# Side-chain swaps in a nanobody against an L,D-TPase domain protein

The target is an L,D-TPase catalytic domain-containing protein from Cyanophyceae.

Target sequence: MKNQNYPDWMQRLKIFVAGAAVSLSVASLGTGAVWANSPNETIKQTIATLQKSDQRWIHIDLSKQKLIAWEGSKPVYAIVISSGKKSTPTRTGTFKIQSKLKTTRMRGRDYDVPNVPHAMFYEGNYGIHGAYWHKRFGTPVSHGCVNLAPNHAKWLFKWASVGTDVVIQK

Starting nanobody, numbered sequentially along the chain: QVQLQESGGGLVQPGGSLRLSCAASGDISGYFLWGWYRQSPGKQRELVATILVNGNTDHVYSVKGRFTISRENAKNAWYLQMNSLKPEDTGVYYCHAESNSFPDSWGQGTQVTVSS

Predicted structure:
Amino acid sequence: MKNQNYPDWMQRLKIFVAGAAVSLSVASLGTGAVWANSPNETIKQTIATLQKSDQRWIHIDLSKQKLIAWEGSKPVYAIVISSGKKSTPTRTGTFKIQSKLKTTRMRGRDYDVPNVPHAMFYEGNYGIHGAYWHKRFGTPVSHGCVNLAPNHAKWLFKWASVGTDVVIQK
Amino acid sequence: QVQLQESGGGLVQPGGSLRLSCAASGDISGYFLWGWYRQSPGKQRELVATILVNGNTDHVYSVKGRFTISRENAKNAWYLQMNSLKPEDTGVYYCHAESNSFPDSWGQGTQVTVSS
């Protein structure tokens, strides 16, 4: 997409977030029992499954502004984060890292940030990345991405792979 | 689920130091993350520092270099050493623990007041 002020991926992200009121889950039972689990119940089930595995996965708690890197049921690293502010909240749910860029430029309607370090995208243009331009870790100030101090972002980038599960709740 | 008790709060002048302690009673098996939170007047409770079962720590930027979290496994206790205290550090400090098996545990809070 060639739109420099409103990259297509940023537009889709904003629209997708605004329209992503989803719930859902299984309909294998009869119609009276076809009710999808709430988003919170789906997240809990995913966590339970991941904790019984030997996979690497990332847990983000928005209410505590905290990220934990897990290997199955073993926590290996804990990071203070800055997620999306109230007007541009970070979306909860279960995701997978789709792409990793050692550096990238991030642009939107009211920001243009060069050389963003260690970006890992998990839903369209939303990702986990380093943030060298502020030090507000512990306070949600971003436009929806999960901001880490640059040294933590470097560690997490080396540890995680495309396909690593990202679970975001609260 | 463990019960948590803070101690070590009080009144101190700017530039002073305090050491907060949290003691856990009960079985700490399955707990993997310990922390300190604070609530300043008129603000929401905020994370201050965390320590993971493997010893990894992190601190919010406003206290980095001044506060240090530590844990003493043998005593089921963790601490917040607070140096170079500022009036902005005034608030109620809560200790906190997370478990795979139980809801989060919180202390009752201890008042820290930094004023001349």

All structures and binding effects described here are computed predictions, and none is measured.

## The CDR2 edge and the contacts around target Lys64 and Lys66

Swapped into the starting design, N56Q+N100K greatly boosts predicted binding. In CDR2, Gln56 keeps the asparagine's contact with target Tyr77 and its hydrogen bond to the Ala78 backbone, and now also packs against Ala78. In CDR3, Lys100 trades a hydrogen bond to target Gln51 for one to the Ser73 backbone and lies against Trp70. Longer reach may help at either site, but the effects are not separated. This variant becomes the parent.

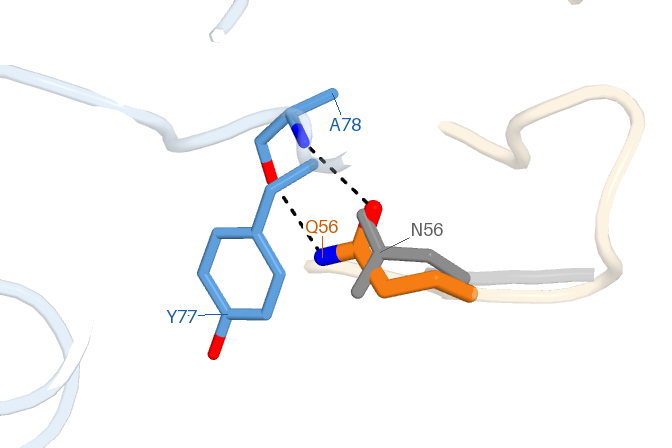
N56Q beside target Tyr77 and Ala78, with the old side chain in gray, the new one in orange and target residues in blue. Throughout, dashed lines are the polar contacts of just the one model drawn; the text follows the consensus of the predictions, so the two can differ.

Carrying L33I+D104I, the modelled complex appears far less stable than the parent. CDR1 residue 33 touches target Lys66 as either leucine or isoleucine. In CDR3, Ile104 still meets target Lys64 but cannot form the aspartate's salt bridge, and binder His96 loses its contact with that lysine. The missing charge pair is a plausible cause, and new hydrogen bonds from binder Tyr37 and His96 do not compensate. The parent is retained.

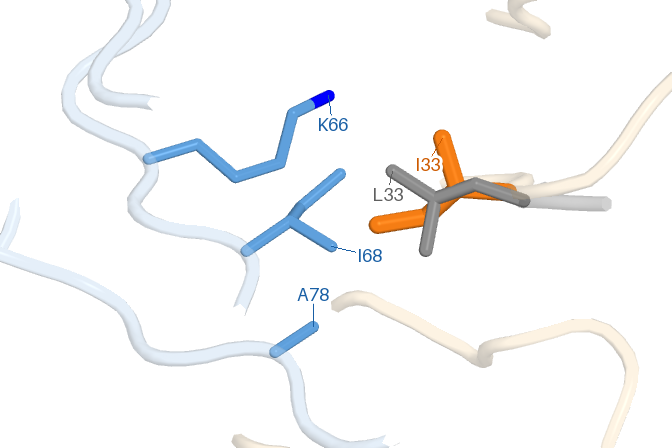
L33I beside target Lys66, Ile68 and Ala78.

Q56R+D58N is predicted to make a worse binder and is set aside. Arg56 stays against target Tyr77 but hydrogen-bonds to the backbone of Val76 instead of Ala78. Asn58 takes up the target Ala78 backbone, giving up the aspartate's packing and hydrogen bonds with Val80 and His152. This shifted pattern may suit CDR2 less well, though neither swap can be blamed alone.

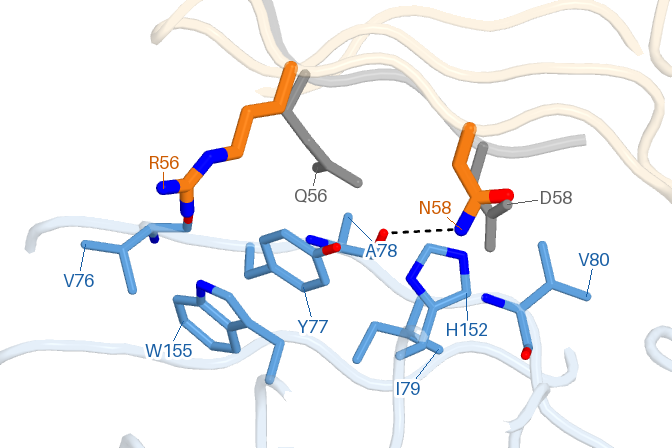
D58N and Q56R along target Val76 to Val80, with His152 and Trp155.

D58A+S101T+P103E registers as a predicted affinity gain and becomes the parent. Ala58 gives up the aspartate's contacts with target Val80 and His152 and rests on Ala78. CDR3 residues 101 and 103 make no lasting target contact before or after. Elsewhere, binder Phe102 gains target Ile47, the binder Lys100 backbone bonds to target Gln51, and binder Leu33 reaches target Ile68. CDR3 may be settling differently, but the gain belongs to the swaps as a group.

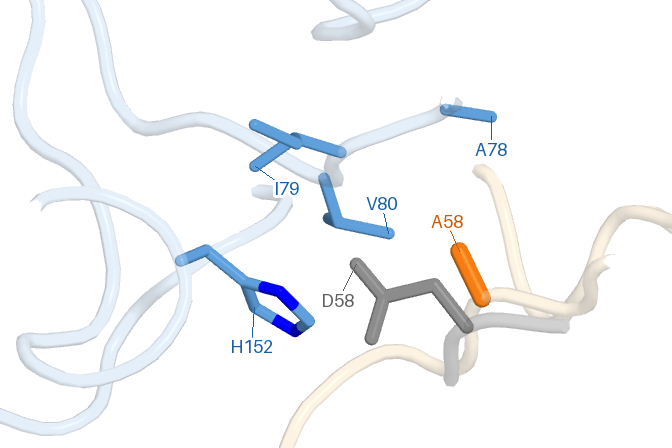
D58A beside target Ala78, Ile79, Val80 and His152.

## CDR1 facing target Lys66

Introducing L33E into the binder raises its predicted affinity. Leu33 offers only nonpolar contact with target Lys66 and Ile68. Glu33 loses Ile68 but stays against the lysine and forms a salt bridge with it, while framework Leu47 of the binder also comes to touch that lysine. Charge pairing is the likely benefit, and the swap is carried forward.

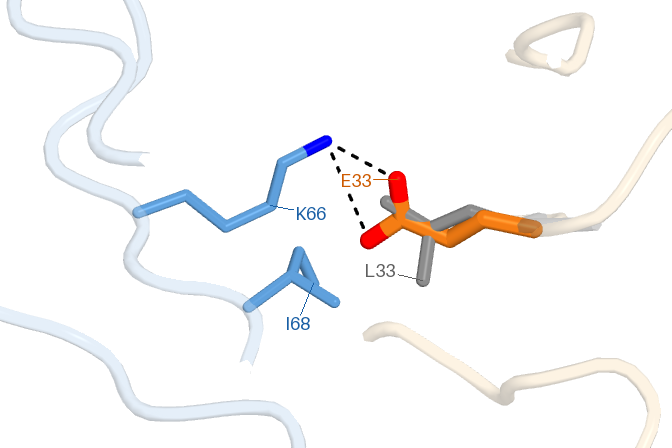
L33E beside target Lys66 and Ile68.

The E33Y variant is expected to bind far more weakly than the parent. Tyr33 packs against target Lys66 and Ile68 but forms no salt bridge. Binder Leu47 shifts from target Lys66 to Val80, and binder Ala58 leaves target Ala78. The ring probably both removes a useful charge and disturbs nearby packing, so Glu33 stays.

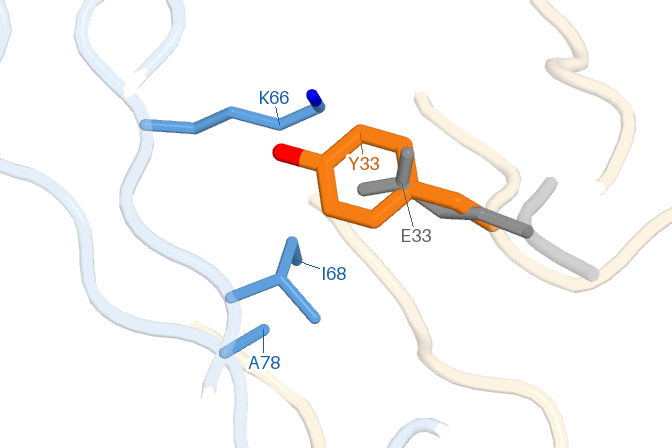
E33Y beside target Lys66, Ile68 and Ala78.

## The target strand from Pro75 to Val80 and the Trp70 patch

In the parent, F32I+N54L+Q56W severely impairs predicted binding and is not kept. In CDR1, Ile32 holds target Trp70 and Pro75 but loses the phenylalanine's contact with Ile68. In CDR2, Leu54 cannot replace the asparagine's hydrogen bond to the target Val76 backbone and only grazes Lys74 and Pro75. Trp56 preserves the glutamine's contacts. The lost hydrogen bond is a reasonable suspect, although any of the swaps could contribute.

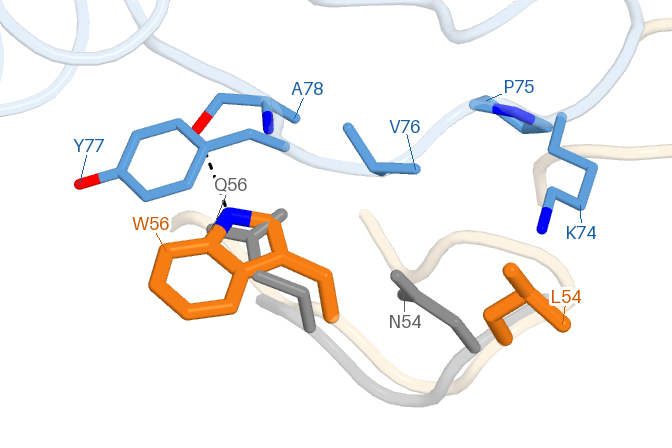
Q56W and N54L along target Lys74 to Ala78.

With V53Y+A58I, the computed complex looks much less stable than the parent, which is retained. Tyr53 keeps the valine's contact with target Pro75 and adds a hydrogen bond to its backbone. Ile58 extends beyond target Ala78 to Lys66 and Val80, while binder Leu47 loses Lys66. The added contacts do not explain the decline, though the extra bulk may alter how CDR2 sits.

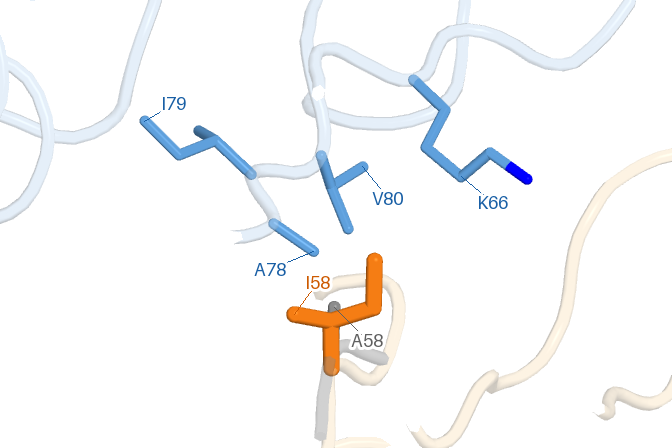
A58I beside target Lys66, Ala78, Ile79 and Val80, with the old binder laid onto the new pose.

F32L is probably a neutral change for predicted binding. Leu32 keeps target Trp70 and Pro75 but no longer reaches Ile68, and binder Glu98 gains a salt bridge with target Lys64. An aromatic ring therefore seems dispensable for covering this nonpolar patch. With no clear gain, the parent keeps Phe32.

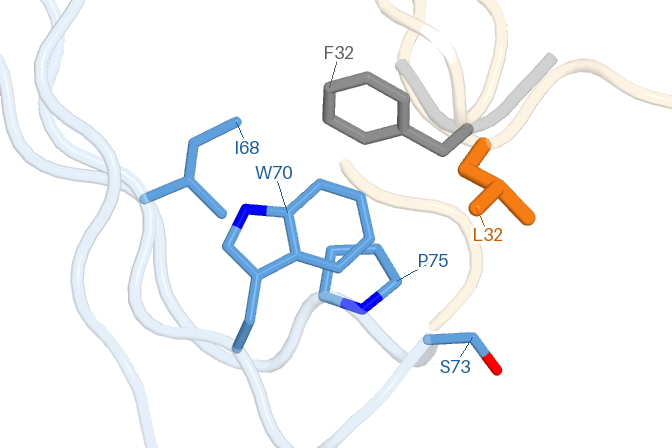
F32L beside target Ile68, Trp70, Ser73 and Pro75.

Q56N+F102L registers little effect on predicted affinity and is not adopted. Asn56 retains target Tyr77 and the hydrogen bond to the Ala78 backbone, losing only the packing on Ala78. In CDR3, Leu102 keeps target Ile47 and His59 but lacks the phenylalanine's contacts with Trp57 and Trp70. Both sites appear to tolerate a smaller residue of similar chemistry.

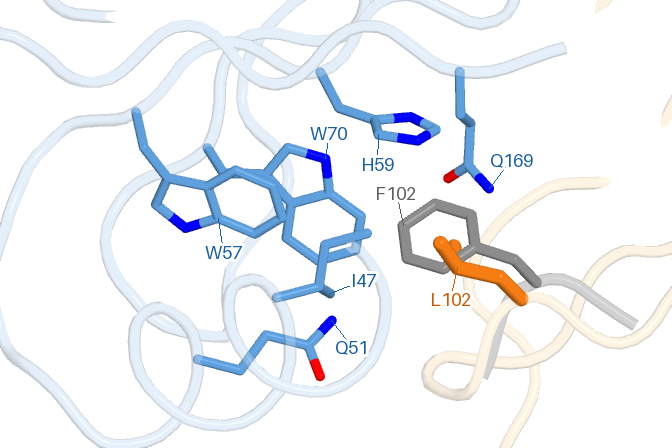
F102L among target Ile47, Trp57, His59 and Trp70.

Introducing L52F sharply lowers the binder's predicted affinity. In CDR2, Leu52 sits on target Pro75, Tyr77 and Ala78, and Phe52 adds Ile68 and Val76. Its neighbours lose out: binder Val53 leaves target Pro75, binder Ala58 leaves target Ala78, and binder Leu47 moves from target Lys66 to Val80. The ring may be too large to let the rest of the loop lie against the strand. Leu52 stays.

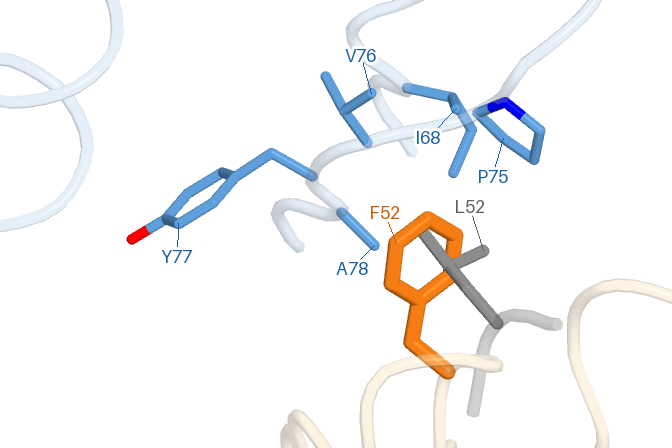
L52F beside target Ile68 and Pro75 to Ala78.

## CDR3 and its neighbouring loops

The E33W+A58D+K100L variant is expected to show much weaker binding than the parent and is dropped. Trp33 touches target Lys66 without the salt bridge, and Asp58 trades packing on target Ala78 for its original contacts with Val80 and His152. Leu100 keeps its backbone bond to target Gln51 and meets Trp70, but loses the bond to Ser73. Binder Tyr37 and Leu47 also leave target Lys64 and Lys66, respectively. Losing the charge at position 33 fits the E33Y result, but is not isolated here.

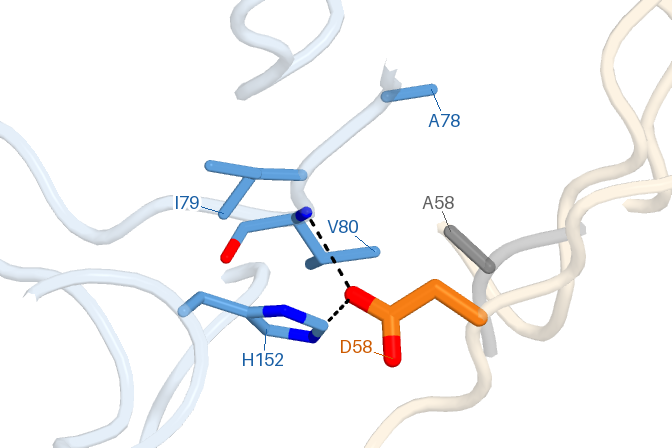
A58D beside target Ala78, Ile79, Val80 and His152.

Swapped into the parent, V53N+D104E leaves predicted binding about the same. Asn53 gives up the valine's contact with target Pro75, Glu104 maintains the salt bridge to target Lys64, and binder Lys100 gains target Trp70. This suggests that charge matters more than length at position 104. The parent is unchanged.

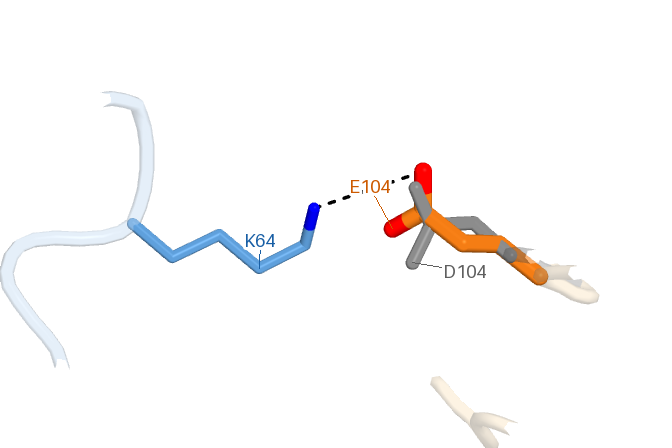
D104E beside target Lys64.

Carrying E33L+Q56N+F102G, the modelled complex appears far less stable, and the parent stands. Leu33 touches target Lys66 without pairing with its charge, and binder Leu47 loses that lysine. Asn56 keeps the hydrogen bond to the target Ala78 backbone. Gly102 has no side chain to cover target Ile47, Trp57, His59 and Trp70. The lost salt bridge and the uncovered patch may both contribute.

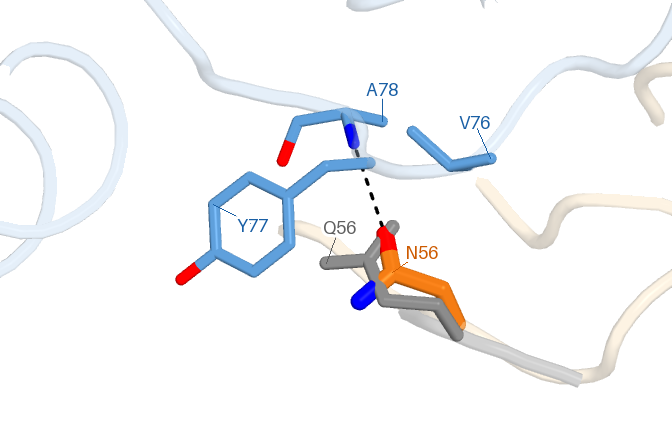
Q56N beside target Val76, Tyr77 and Ala78.

F102L alone is predicted to be roughly neutral and is not carried forward. Leu102 again holds target Ile47 and His59 while releasing Trp57 and Trp70, so partial cover of this patch seems sufficient. Together with Q56N+F102L, this implies that asparagine and glutamine are about equivalent at binder position 56 in this parent.

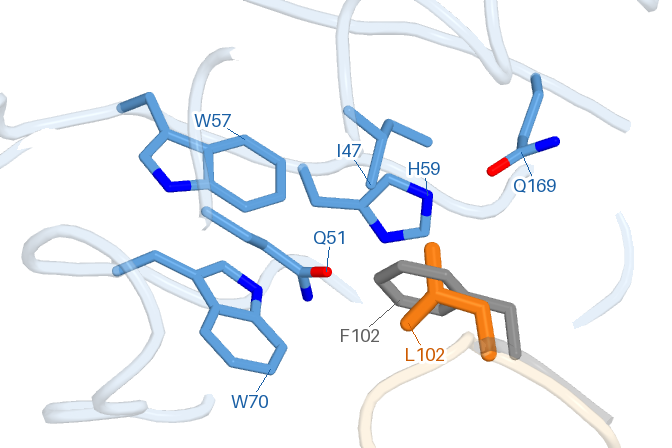
F102L among target Ile47, Gln51, Trp57, His59 and Trp70.

## The whole interface

The best design carries L33E+N56Q+D58A+N100K+S101T+P103E. It is predicted to bind far better than the starting nanobody, and its interface is modelled with confidence.

Final sequence: QVQLQESGGGLVQPGGSLRLSCAASGDISGYFEWGWYRQSPGKQRELVATILVNGQTAHVYSVKGRFTISRENAKNAWYLQMNSLKPEDTGVYYCHAESKTFEDSWGQGTQVTVSS

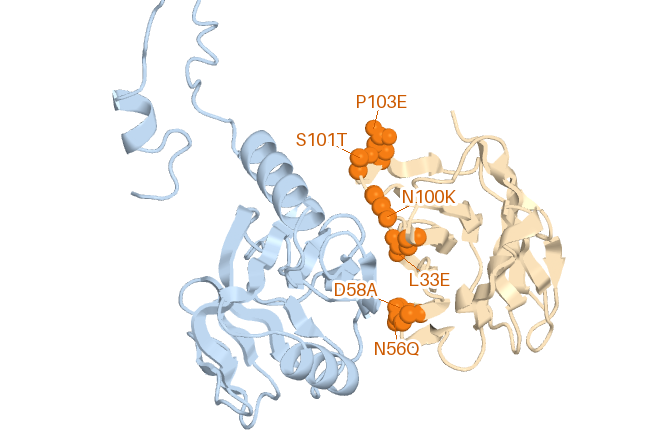
The final complex, with the target in pale blue, the binder in pale orange and side chains that differ from the start as orange spheres.

The predictions favor acidic side chains opposite target Lys64 and Lys66. Binder Glu33 has the clearest support, since it outperforms both leucine and tyrosine in single swaps, and it shares target Lys66 with binder Glu98. At binder position 104, either aspartate or glutamate pairs with target Lys64.

Along the target strand from Pro75 to Val80, they favor modestly sized CDR2 residues: leucine at 52, and amides at 54 and 56 that hydrogen-bond to the target backbone. Alanine suits position 58, although its support, like that for binder Asn54, Lys100, Thr101 and Glu103, comes only from combined swaps. Binder positions 32 and 102 cover the largely nonpolar surface around target Trp70 and Ile47, where phenylalanine or leucine serves at either site.

The clearest things to avoid are an uncharged residue at binder position 33 and phenylalanine at 52. Combined swaps also caution against nonpolar residues at 54 or 104, added bulk at 53 and 58, and glycine at 102. A larger side chain that touches more of this target can still lower predicted affinity, particularly when its neighbours lose their own contacts.